User: The target is bacterial dihydropteroate synthase: MDSGAEIINDISGLRFDPELASVAAKTHTPIILMHIRGTPETMQRDVHYDSLFSEIIAYLKESIRRAESAGVDPEQIVVDPGIGFGKTLEDNLNIIKHLPEFRILGKPILLGTSRKTFIGKILDAGPDQRLEGTISSIAIGVLNGAHIIRSHDVLQAKRAIAVADAIRMAEG

The starting nanobody, numbered sequentially along its chain, is: DVQLQASGGGSVQAGGSLRLSCVASQNIDSFWMMGWYRQVPGSQRERVALIFLGRIKYAGSVEGRFTISRDNAKNSIYLQMNNLKPEDSAVYYCRALRLGSYWGQGTQVTVSS

Predicted complex (target, then binder):
């Protein structure tokens, strides 16, 4: 008896491996569709966006279309703007600050900021020294509408989320 | 791992009511979707009622007759089914979505004319 299914994480938003959508549809497996500029090998070369949000949204809309056309349940699709995947420091900051711009996609929004390079650049800190930056970015992301947090520091992230949710839901 | 326990099925005359319950083994605040599906033998499971990103959605065939609700303190969702019809007869399943897809065991609903 298996009441839990594996989740498919596609960093390419169904561009590298289009058959992943058919697999997700046949197995009723949730799928995360991420934005990346280029490939992992090229993503940080000459990073430039004419309109950061419009380009990410258009990319993810096409990814969603591909998944739904292959029969993936609309409720099983998660979107991920791809912090650190072909973005400048300023791009990453703007994505977090303006996360609500992605609500137009109508999907759960995943935010993965844990220990990432943009935090290290801000703090001049190695990955082992990025915890405070990580939990700060998580709290801001939750306040700005992230539905799912991916983090290396599971306990610390869970506690940060709990406090951020309490603040977000305060009625005063 | 997440376990979902569905209950409340049974037999009822057309026009009657039933209330289904689904209890999760973990806190349900983190699921972006919880809801009810149903299946008649030989058919695929179909959506009945969902709570998705805080919004409620119903299948057209049950709108106005069924009400989905949740109780976070009890880690539960419910399906209040009023004015039941024979075509509502099915096995009803609860489902939850997070970084995984979780299904409860079915509970049979039988509506006789």
């Amino acid at each position: 008896m298996d009441s839990g299914a594996e989740i498919i994480n596609d960093i390419s938003g169904l561009r590298f491996d289009p058959e992943l959508a058919s697999v997700a549809a046949k197995t009723h497996t949730p799928i995360i569709l991420m934005h990346i500029r280029g490939t992992p090998e090229t993503m940080q070369r000459d990073v430039h966006y004419d309109s950061l949000f419009s380009e990410i949204i258009a990319y993810l809309k096409e990814s969603i279309r591909r998944a739904e056309s292959a029969g993936v349940d609309p409720e099983q699709i998660v979107v991920d703007p791809g912090i650190g995947f072909g973005k400048t420091l300023e791009d990453n900051l703007n994505i977090i600050k303006h996360l609500p711009e992605f609500r137009i996609l109508g999907k759960p929004i995943l935010l993965g900021t844990s220990r990432k390079t943009f935090i290290g650049k801000i703090l001049d800190a190695g990955p082992d020294q990025r915890l405070e930056g990580t939990i700060s970015s998580i709290a801001i992301g939750v306040l700005n509408g992230a539905h799912i947090i991916r983090s290396h520091d599971v306990l610390q992230a869970k506690r940060a989320i709990a406090v951020a949710d309490a603040i977000r839901m305060a009625e005063g | 791992d997440v376990q979902l326990q569905a209950s409340g099925g049974g037999s009822v005359q057309a026009g009657g009511s039933l209330r289904l319950s689904c209890v999760a083994s973990q806190n349900i605040d983190s699921f972006w979707m919880m809801g009810w599906y149903r299946q008649v033998p030989g058919s695929q499971r179909e959506r009945v009622a969902l709570i998705f990103l805080g919004r409620i959605k119903y299948a057209g065939s049950v709108e106005g007759r069924f009400t989905i609700s949740r109780d976070n303190a009890k880690n539960s969702i419910y399906l209040q089914m009023n004015n039941l019809k024979p075509e509502d007869s099915a096995v009803y399943y609860c489902r939850a979505l997070r970084l995984g897809s979780y299904w409860g065991q079915g509970t049979q609903v039988t509506v006789s004319s």

Model: All structures and binding outcomes here are computed predictions, and none comes from an assay.

User: Binder Arg95 forms a salt bridge with the target's Asp73, and Leu99 rests against its Ile7 and Ile148. Any binding benefit from threonine in place of Arg95 and glutamate in place of Leu99?

Model: None. The pair is a predicted liability, with no reliable binding pose. Losing a charge pair and putting an acid beside hydrophobic residues could both contribute.

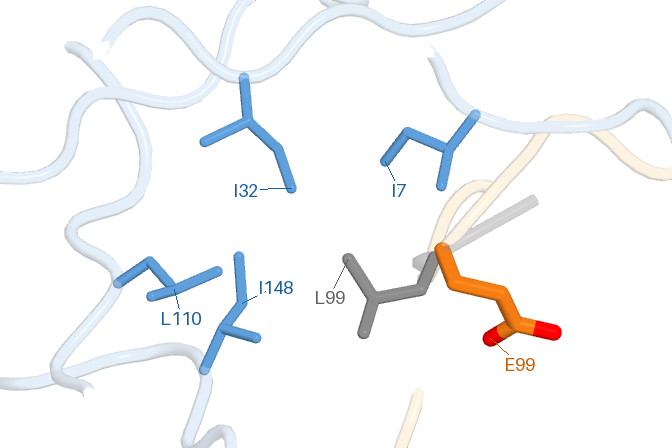
Glutamate in place of Leu99, overlaid on the parent pose near target Ile7 and Ile148, with the old side chain gray, the new one orange and target residues blue. Dashes in these pictures mark polar contacts in a single prediction; the text counts only contacts that most of the models share.

User: Binder Trp32 hydrogen-bonds to the target's Glu75 backbone and covers its Val78, Pro108 and Ile148. Is the binder improved by lysine in place of Trp32 and tyrosine in place of Arg95?

Model: It appears not; predicted binding worsens and the pose becomes uncertain. Lysine probably suits that nonpolar patch poorly, though the salt bridge is also lost.

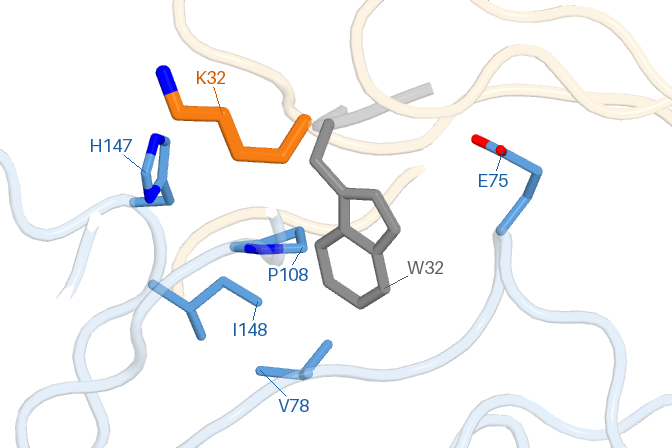
Lysine in place of Trp32, by target Glu75, Val78 and Pro108.

User: At those same three sites, what is your verdict on tyrosine in place of Trp32, tryptophan in place of Arg95 and isoleucine in place of Leu99?

Model: A predicted hindrance, without a dependable pose. Every mutant so far removes Arg95, so I cannot isolate the effects of the two conservative swaps.

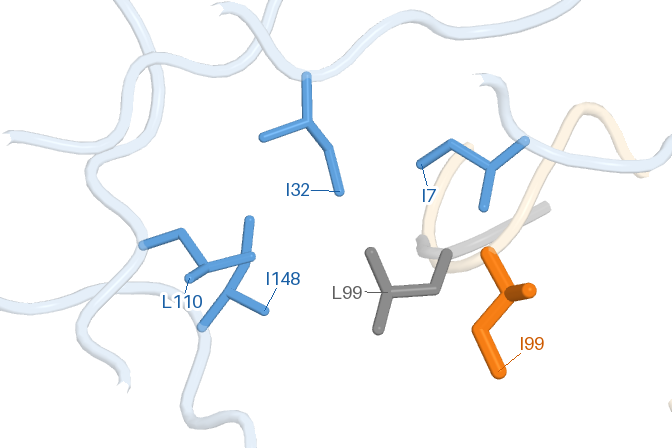
Isoleucine in place of Leu99, overlaid on the parent pose near target Ile7 and Ile148.

User: Binder Phe52 lies against the target's Glu75. Is leucine in place of Phe52 an improvement or a regression?

Model: A regression in predicted binding, with no clear placement. In this parent sequence, the flat ring may supply packing that leucine cannot.

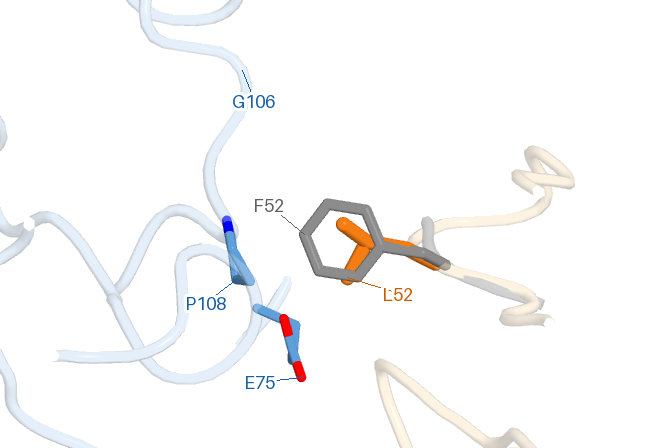
Leucine in place of Phe52, by target Glu75 and Pro108.

User: Binder Met33 has no steady target contact, while Leu50 touches the target's Glu75. Do alanine in place of Met33 and glycine in place of Leu50 make a better or a worse binder?

Model: A better binder, as modelled, and this becomes the parent sequence. Ala33 grazes Glu75, Gly50 makes no lasting contact, and the pose shifts so that binder Arg55 hydrogen-bonds to the target's Gly106 backbone. Together, the smaller residues may make room around Glu75.

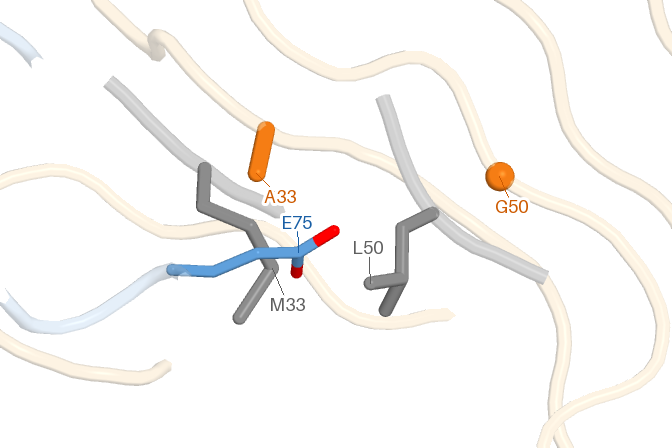
Glycine in place of Leu50 and alanine in place of Met33, by target Glu75.

User: Besides that Arg55 bond, binder Phe52 now meets the target's Glu75 and Pro108, and Leu97 its Glu75 and Gln76. Any benefit from leucine in place of Phe52, threonine in place of Arg55 and tyrosine in place of Leu97?

Model: None; predicted binding declines. In a shifted pose, Leu52 touches the target's Pro74, Glu75 and Lys107, and Tyr97 adds its Pro30. However, Thr55 loses the hydrogen bond, and binder Leu99 leaves target Ile7. Those losses may outweigh the gains.

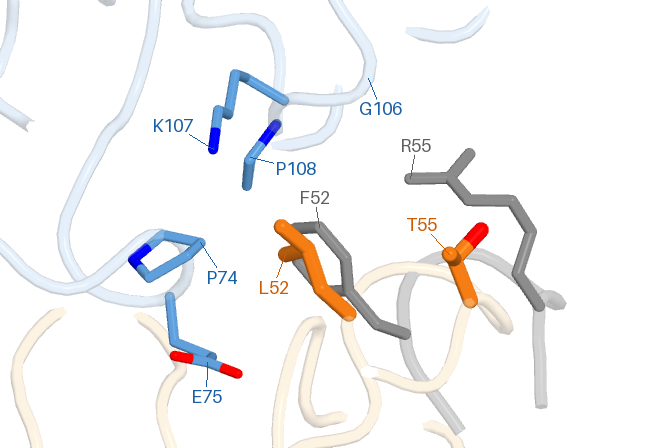
Leucine in place of Phe52 and threonine in place of Arg55, by target Glu75, Gly106 and Lys107.

User: Binder Leu53 contacts the target's Lys107 and His147, Leu97 its Glu75 and Gln76, and Leu99 its Ile7 and Ile148. Is the binder improved by isoleucine in place of Leu53, methionine in place of Leu97 and glutamine in place of Leu99?

Model: It appears not; predicted binding falls sharply, leaving no credible pose. Polar glutamine beside two isoleucines is one suspect among three.

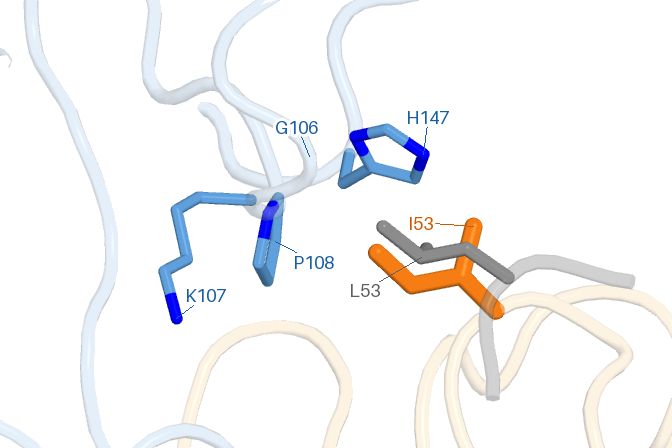
Isoleucine in place of Leu53, by target Lys107 and His147.

User: Is tyrosine in place of Leu97 alone, against the target's Glu75 and Gln76, a help or a hindrance?

Model: A large predicted hindrance, with the pose unresolved. The bulkier ring may be hard to accommodate with the rest of this sequence unchanged.

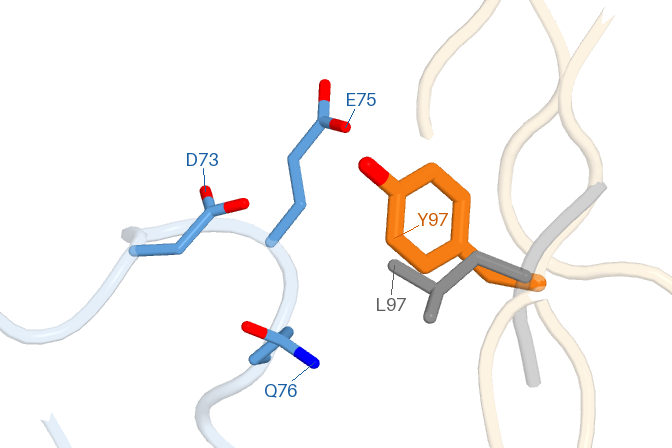
Tyrosine in place of Leu97, overlaid on the parent pose near target Glu75 and Gln76.

User: Binder Trp32 holds the target's Glu75 backbone and nonpolar patch, Arg55 its Gly106, and Leu97 its Glu75 and Gln76. Are phenylalanine in place of Trp32, serine in place of Arg55 and methionine in place of Leu97 an improvement or a regression?

Model: A steep predicted regression, with no trustworthy pose. Phenylalanine lacks tryptophan's ring NH and serine lacks arginine's reach, so two backbone hydrogen bonds are probably forfeited.

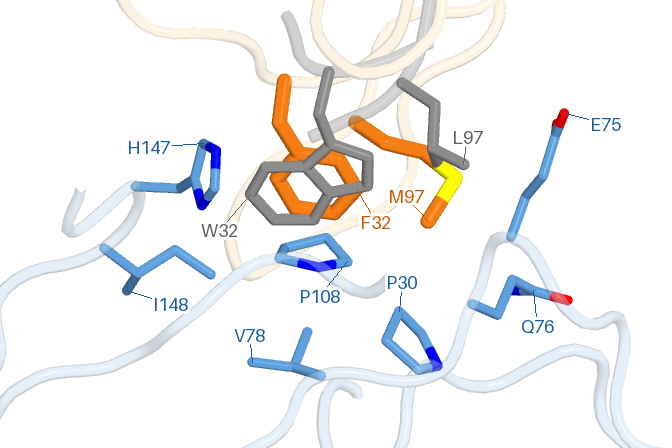
Phenylalanine in place of Trp32 and methionine in place of Leu97, by target Glu75, Gln76 and Pro108.

User: Binder Ala33 and Phe52 border the target's Glu75, and Leu99 its two isoleucines. Do phenylalanine in place of Ala33, glutamine in place of Phe52 and arginine in place of Leu99 make a better or a worse binder?

Model: A much worse one, by prediction, and no pose is convincing. Crowding at 33 and polar groups on nonpolar surfaces are both plausible causes.

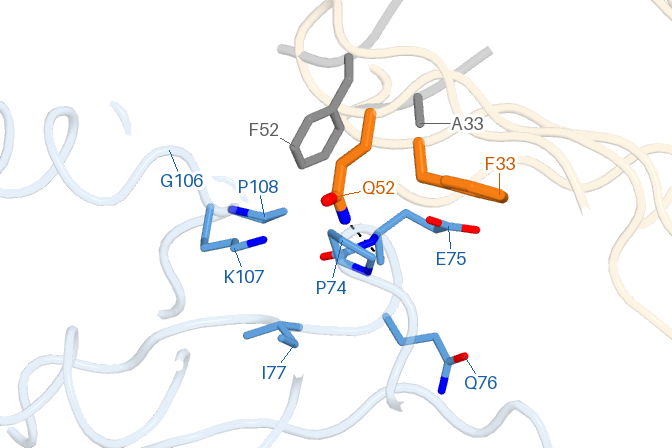
Glutamine in place of Phe52 and phenylalanine in place of Ala33, by target Glu75 and Pro108.

User: Binder Leu97 touches the target's Glu75 and Gln76, while Arg98 and Gly100 have no steady contacts. Any benefit from tyrosine in place of Leu97, glycine in place of Arg98 and proline in place of Gly100?

Model: Yes, a predicted benefit, and all three enter the parent sequence. The pose shifts: Tyr97 keeps leucine's contacts and adds the target's Pro30, which Gly98 brushes and binder Trp32 also reaches. Binder Tyr37 meets target His28, while Pro100 makes no steady contact. Since tyrosine alone fares badly, flexible glycine, rigid proline or both probably reshape the CDR3 loop to accommodate it.

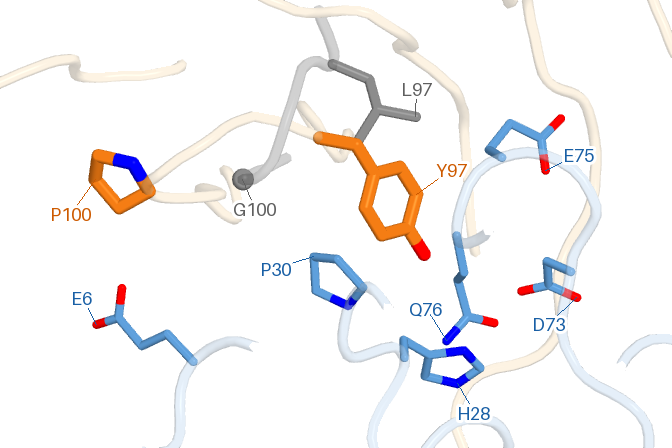
Tyrosine in place of Leu97 and proline in place of Gly100, by target Pro30, Glu75 and Gln76.

User: Binder Leu99 now touches only the target's Ile7, and Pro100 nothing consistently. Is the binder improved by valine in place of Leu99 and asparagine in place of Pro100?

Model: It appears not; modelled binding worsens greatly, with no settled pose. Valine may fall short of Ile7, or the loop may need proline's stiffness.

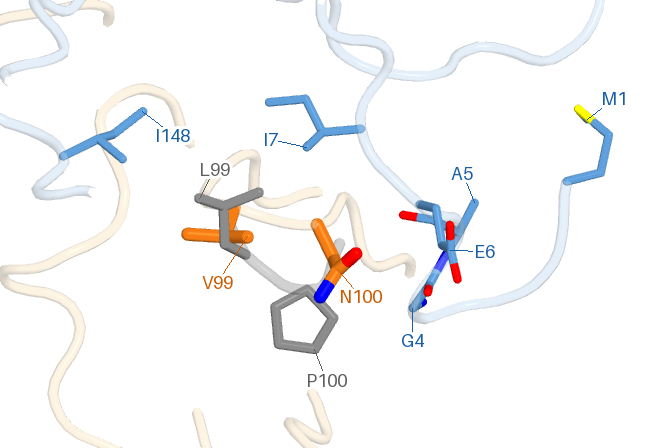
Asparagine in place of Pro100 and valine in place of Leu99, by target Glu6 and Ile7.

User: Binder Arg95 now hydrogen-bonds to the target's His28 backbone, and Ser101 skims its Pro30. What is your verdict on tryptophan in place of Arg95 and alanine in place of Ser101?

Model: A major predicted hindrance, without a reliable pose. Rigid tryptophan probably cannot reproduce arginine's bond, although the alanine could also matter.

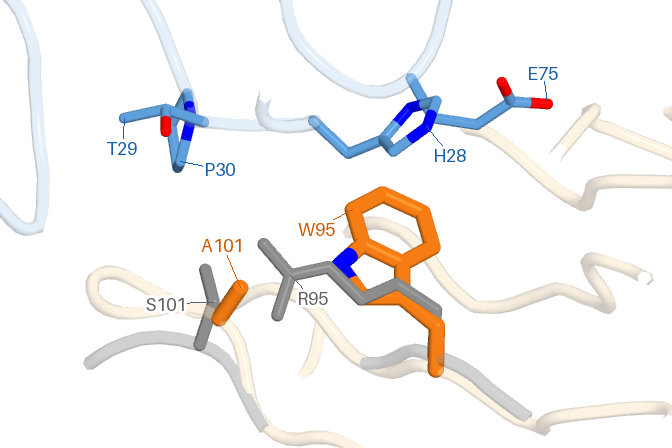
Tryptophan in place of Arg95 and alanine in place of Ser101, overlaid on the parent pose near target His28 and Pro30.

User: Binder Leu53 leans on the target's Lys107 and Pro108. Is glycine in place of Leu53 an improvement or a regression?

Model: A large predicted regression, and the placement is uncertain. Glycine removes the side chain and may loosen the CDR2 loop.

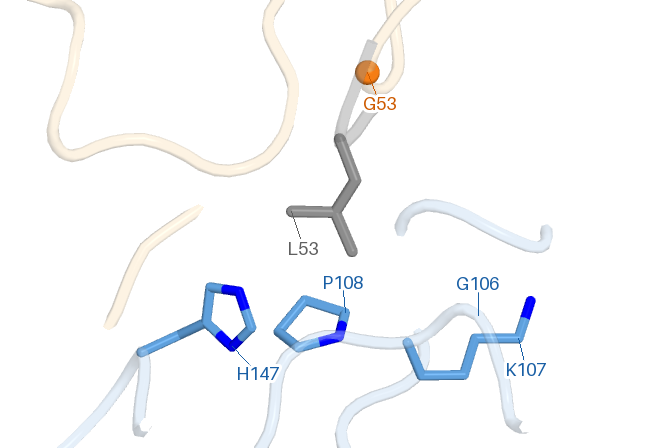
Glycine in place of Leu53, by target Lys107 and Pro108.

User: At that same contact, does aspartate in place of Leu53 make a better or a worse binder?

Model: A better binder, computationally, so it becomes the parent sequence. Asp53 only grazes the target's His147, while binder Phe52 moves from target Pro74 and Glu75 onto Lys107, Pro108 and His147. Given the glycine result, freed space alone seems insufficient. Aspartate may support the loop's shape or suit the nearby lysine's charge, though no salt bridge appears.

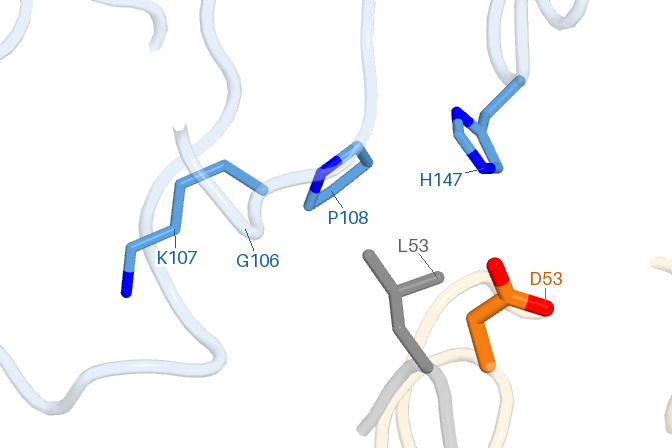
Aspartate in place of Leu53, by target Lys107 and His147.

User: With binder Phe52 now against the target's Gly106, Lys107, Pro108 and His147, is there any benefit from leucine in place of Phe52?

Model: No predicted benefit and no harm, so phenylalanine stays. Leu52 touches the target's Glu75 and Pro108, binder Arg55 gains a bond to the target's Gly106 backbone, and binder Lys57 no longer sits close to the like-charged target Lys107. These changes may offset the lost ring, whose value seems to depend on the surrounding sequence.

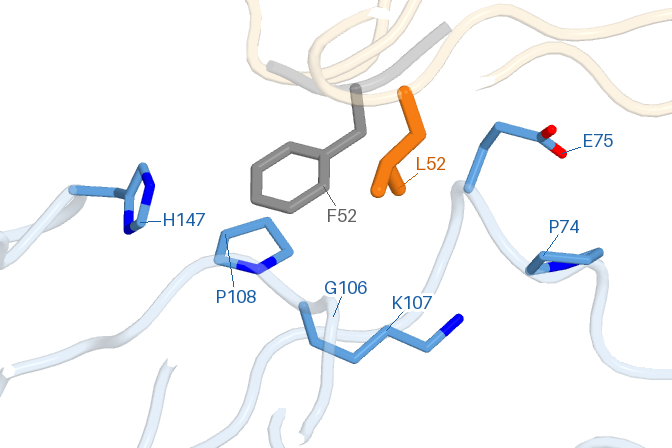
Leucine in place of Phe52, by target Glu75, Lys107 and Pro108.

User: Binder Phe52 keeps that patch, Tyr97 spans the target's Pro30, Glu75 and Gln76, and Pro100 just reaches its Glu6. Is the binder improved by tyrosine in place of Phe52, leucine in place of Tyr97 and glycine in place of Pro100?

Model: It appears not; predicted binding drops steeply, with no clear pose. Undoing two CDR3 mutations may disrupt that loop, but the added hydroxyl at 52 could contribute too.

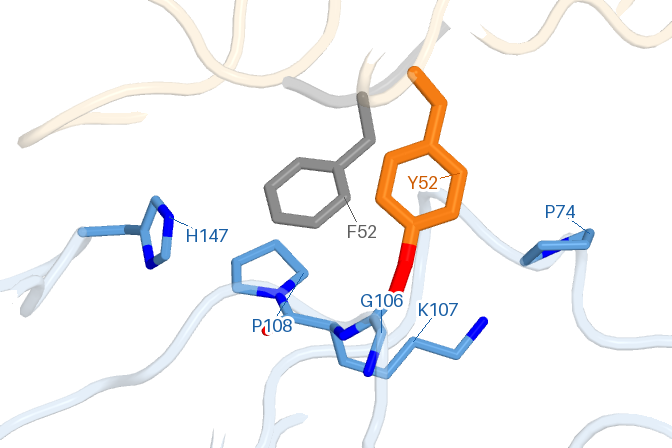
Tyrosine in place of Phe52, by target Lys107, Pro108 and His147.

User: Binder Gly50 lightly contacts the target's Glu75, while Arg55 bonds to its Arg103 backbone and rests on its Gly106. Is glutamine in place of both Gly50 and Arg55 a help or a hindrance?

Model: A severe predicted hindrance, with no dependable pose. Gln50 may crowd Glu75, and Gln55 may be too short to keep the backbone bond.

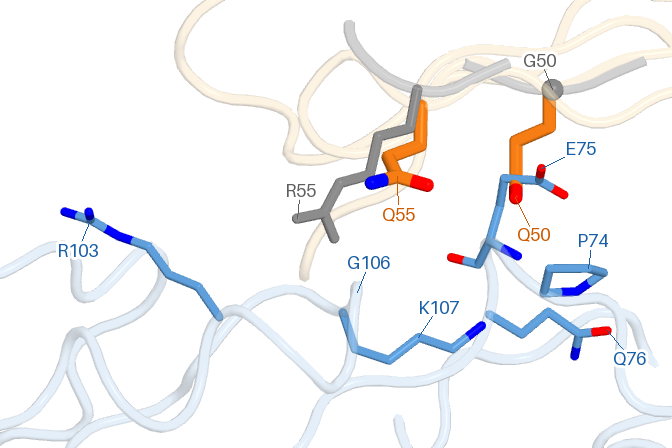
Glutamine in place of Arg55 and Gly50, overlaid on the parent pose near target Glu75, Arg103 and Gly106.

User: Which design is best overall?

Model: The one carrying Ala33, Gly50, Asp53, Tyr97, Gly98 and Pro100. It is predicted to bind far better than the start, with a confidently modelled interface: DVQLQASGGGSVQAGGSLRLSCVASQNIDSFWAMGWYRQVPGSQRERVAGIFDGRIKYAGSVEGRFTISRDNAKNSIYLQMNNLKPEDSAVYYCRAYGLPSYWGQGTQVTVSS

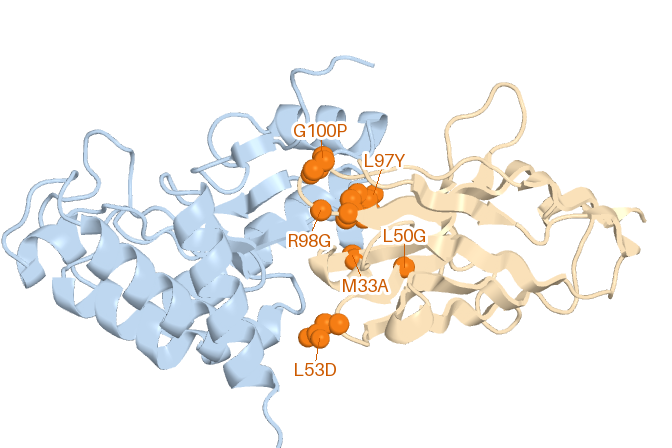
The whole final complex, with the target pale blue, the binder pale orange and side chains that differ from the start as orange spheres.

User: What does this target want from a binder?

Model: The predictions favor tryptophan at binder position 32, covering the target's Pro30, Val78, Pro108 and Ile148 and bonding to its Glu75 backbone. Around Glu75 they favor small residues at 33 and 50, a salt bridge from binder Arg47, and tyrosine at 97 when accompanied by Gly98 and Pro100.

Long hydrogen-bond donors appear to suit 55 and 95, where arginines reach the target's Arg103 and His28 backbones. Binder Tyr37 bonds to target Asp73, and Leu99 supplies hydrophobic contact with target Ile7. Near the target's Pro108, the predictions favor phenylalanine or leucine at 52, with aspartate at 53.

They disfavor glycine at 53 and tyrosine at 97 without its loop changes. Replacing Trp32, Arg55, Arg95 or Leu99, or enlarging 33 or 50 again, also looks risky, though that evidence comes only from combined mutations.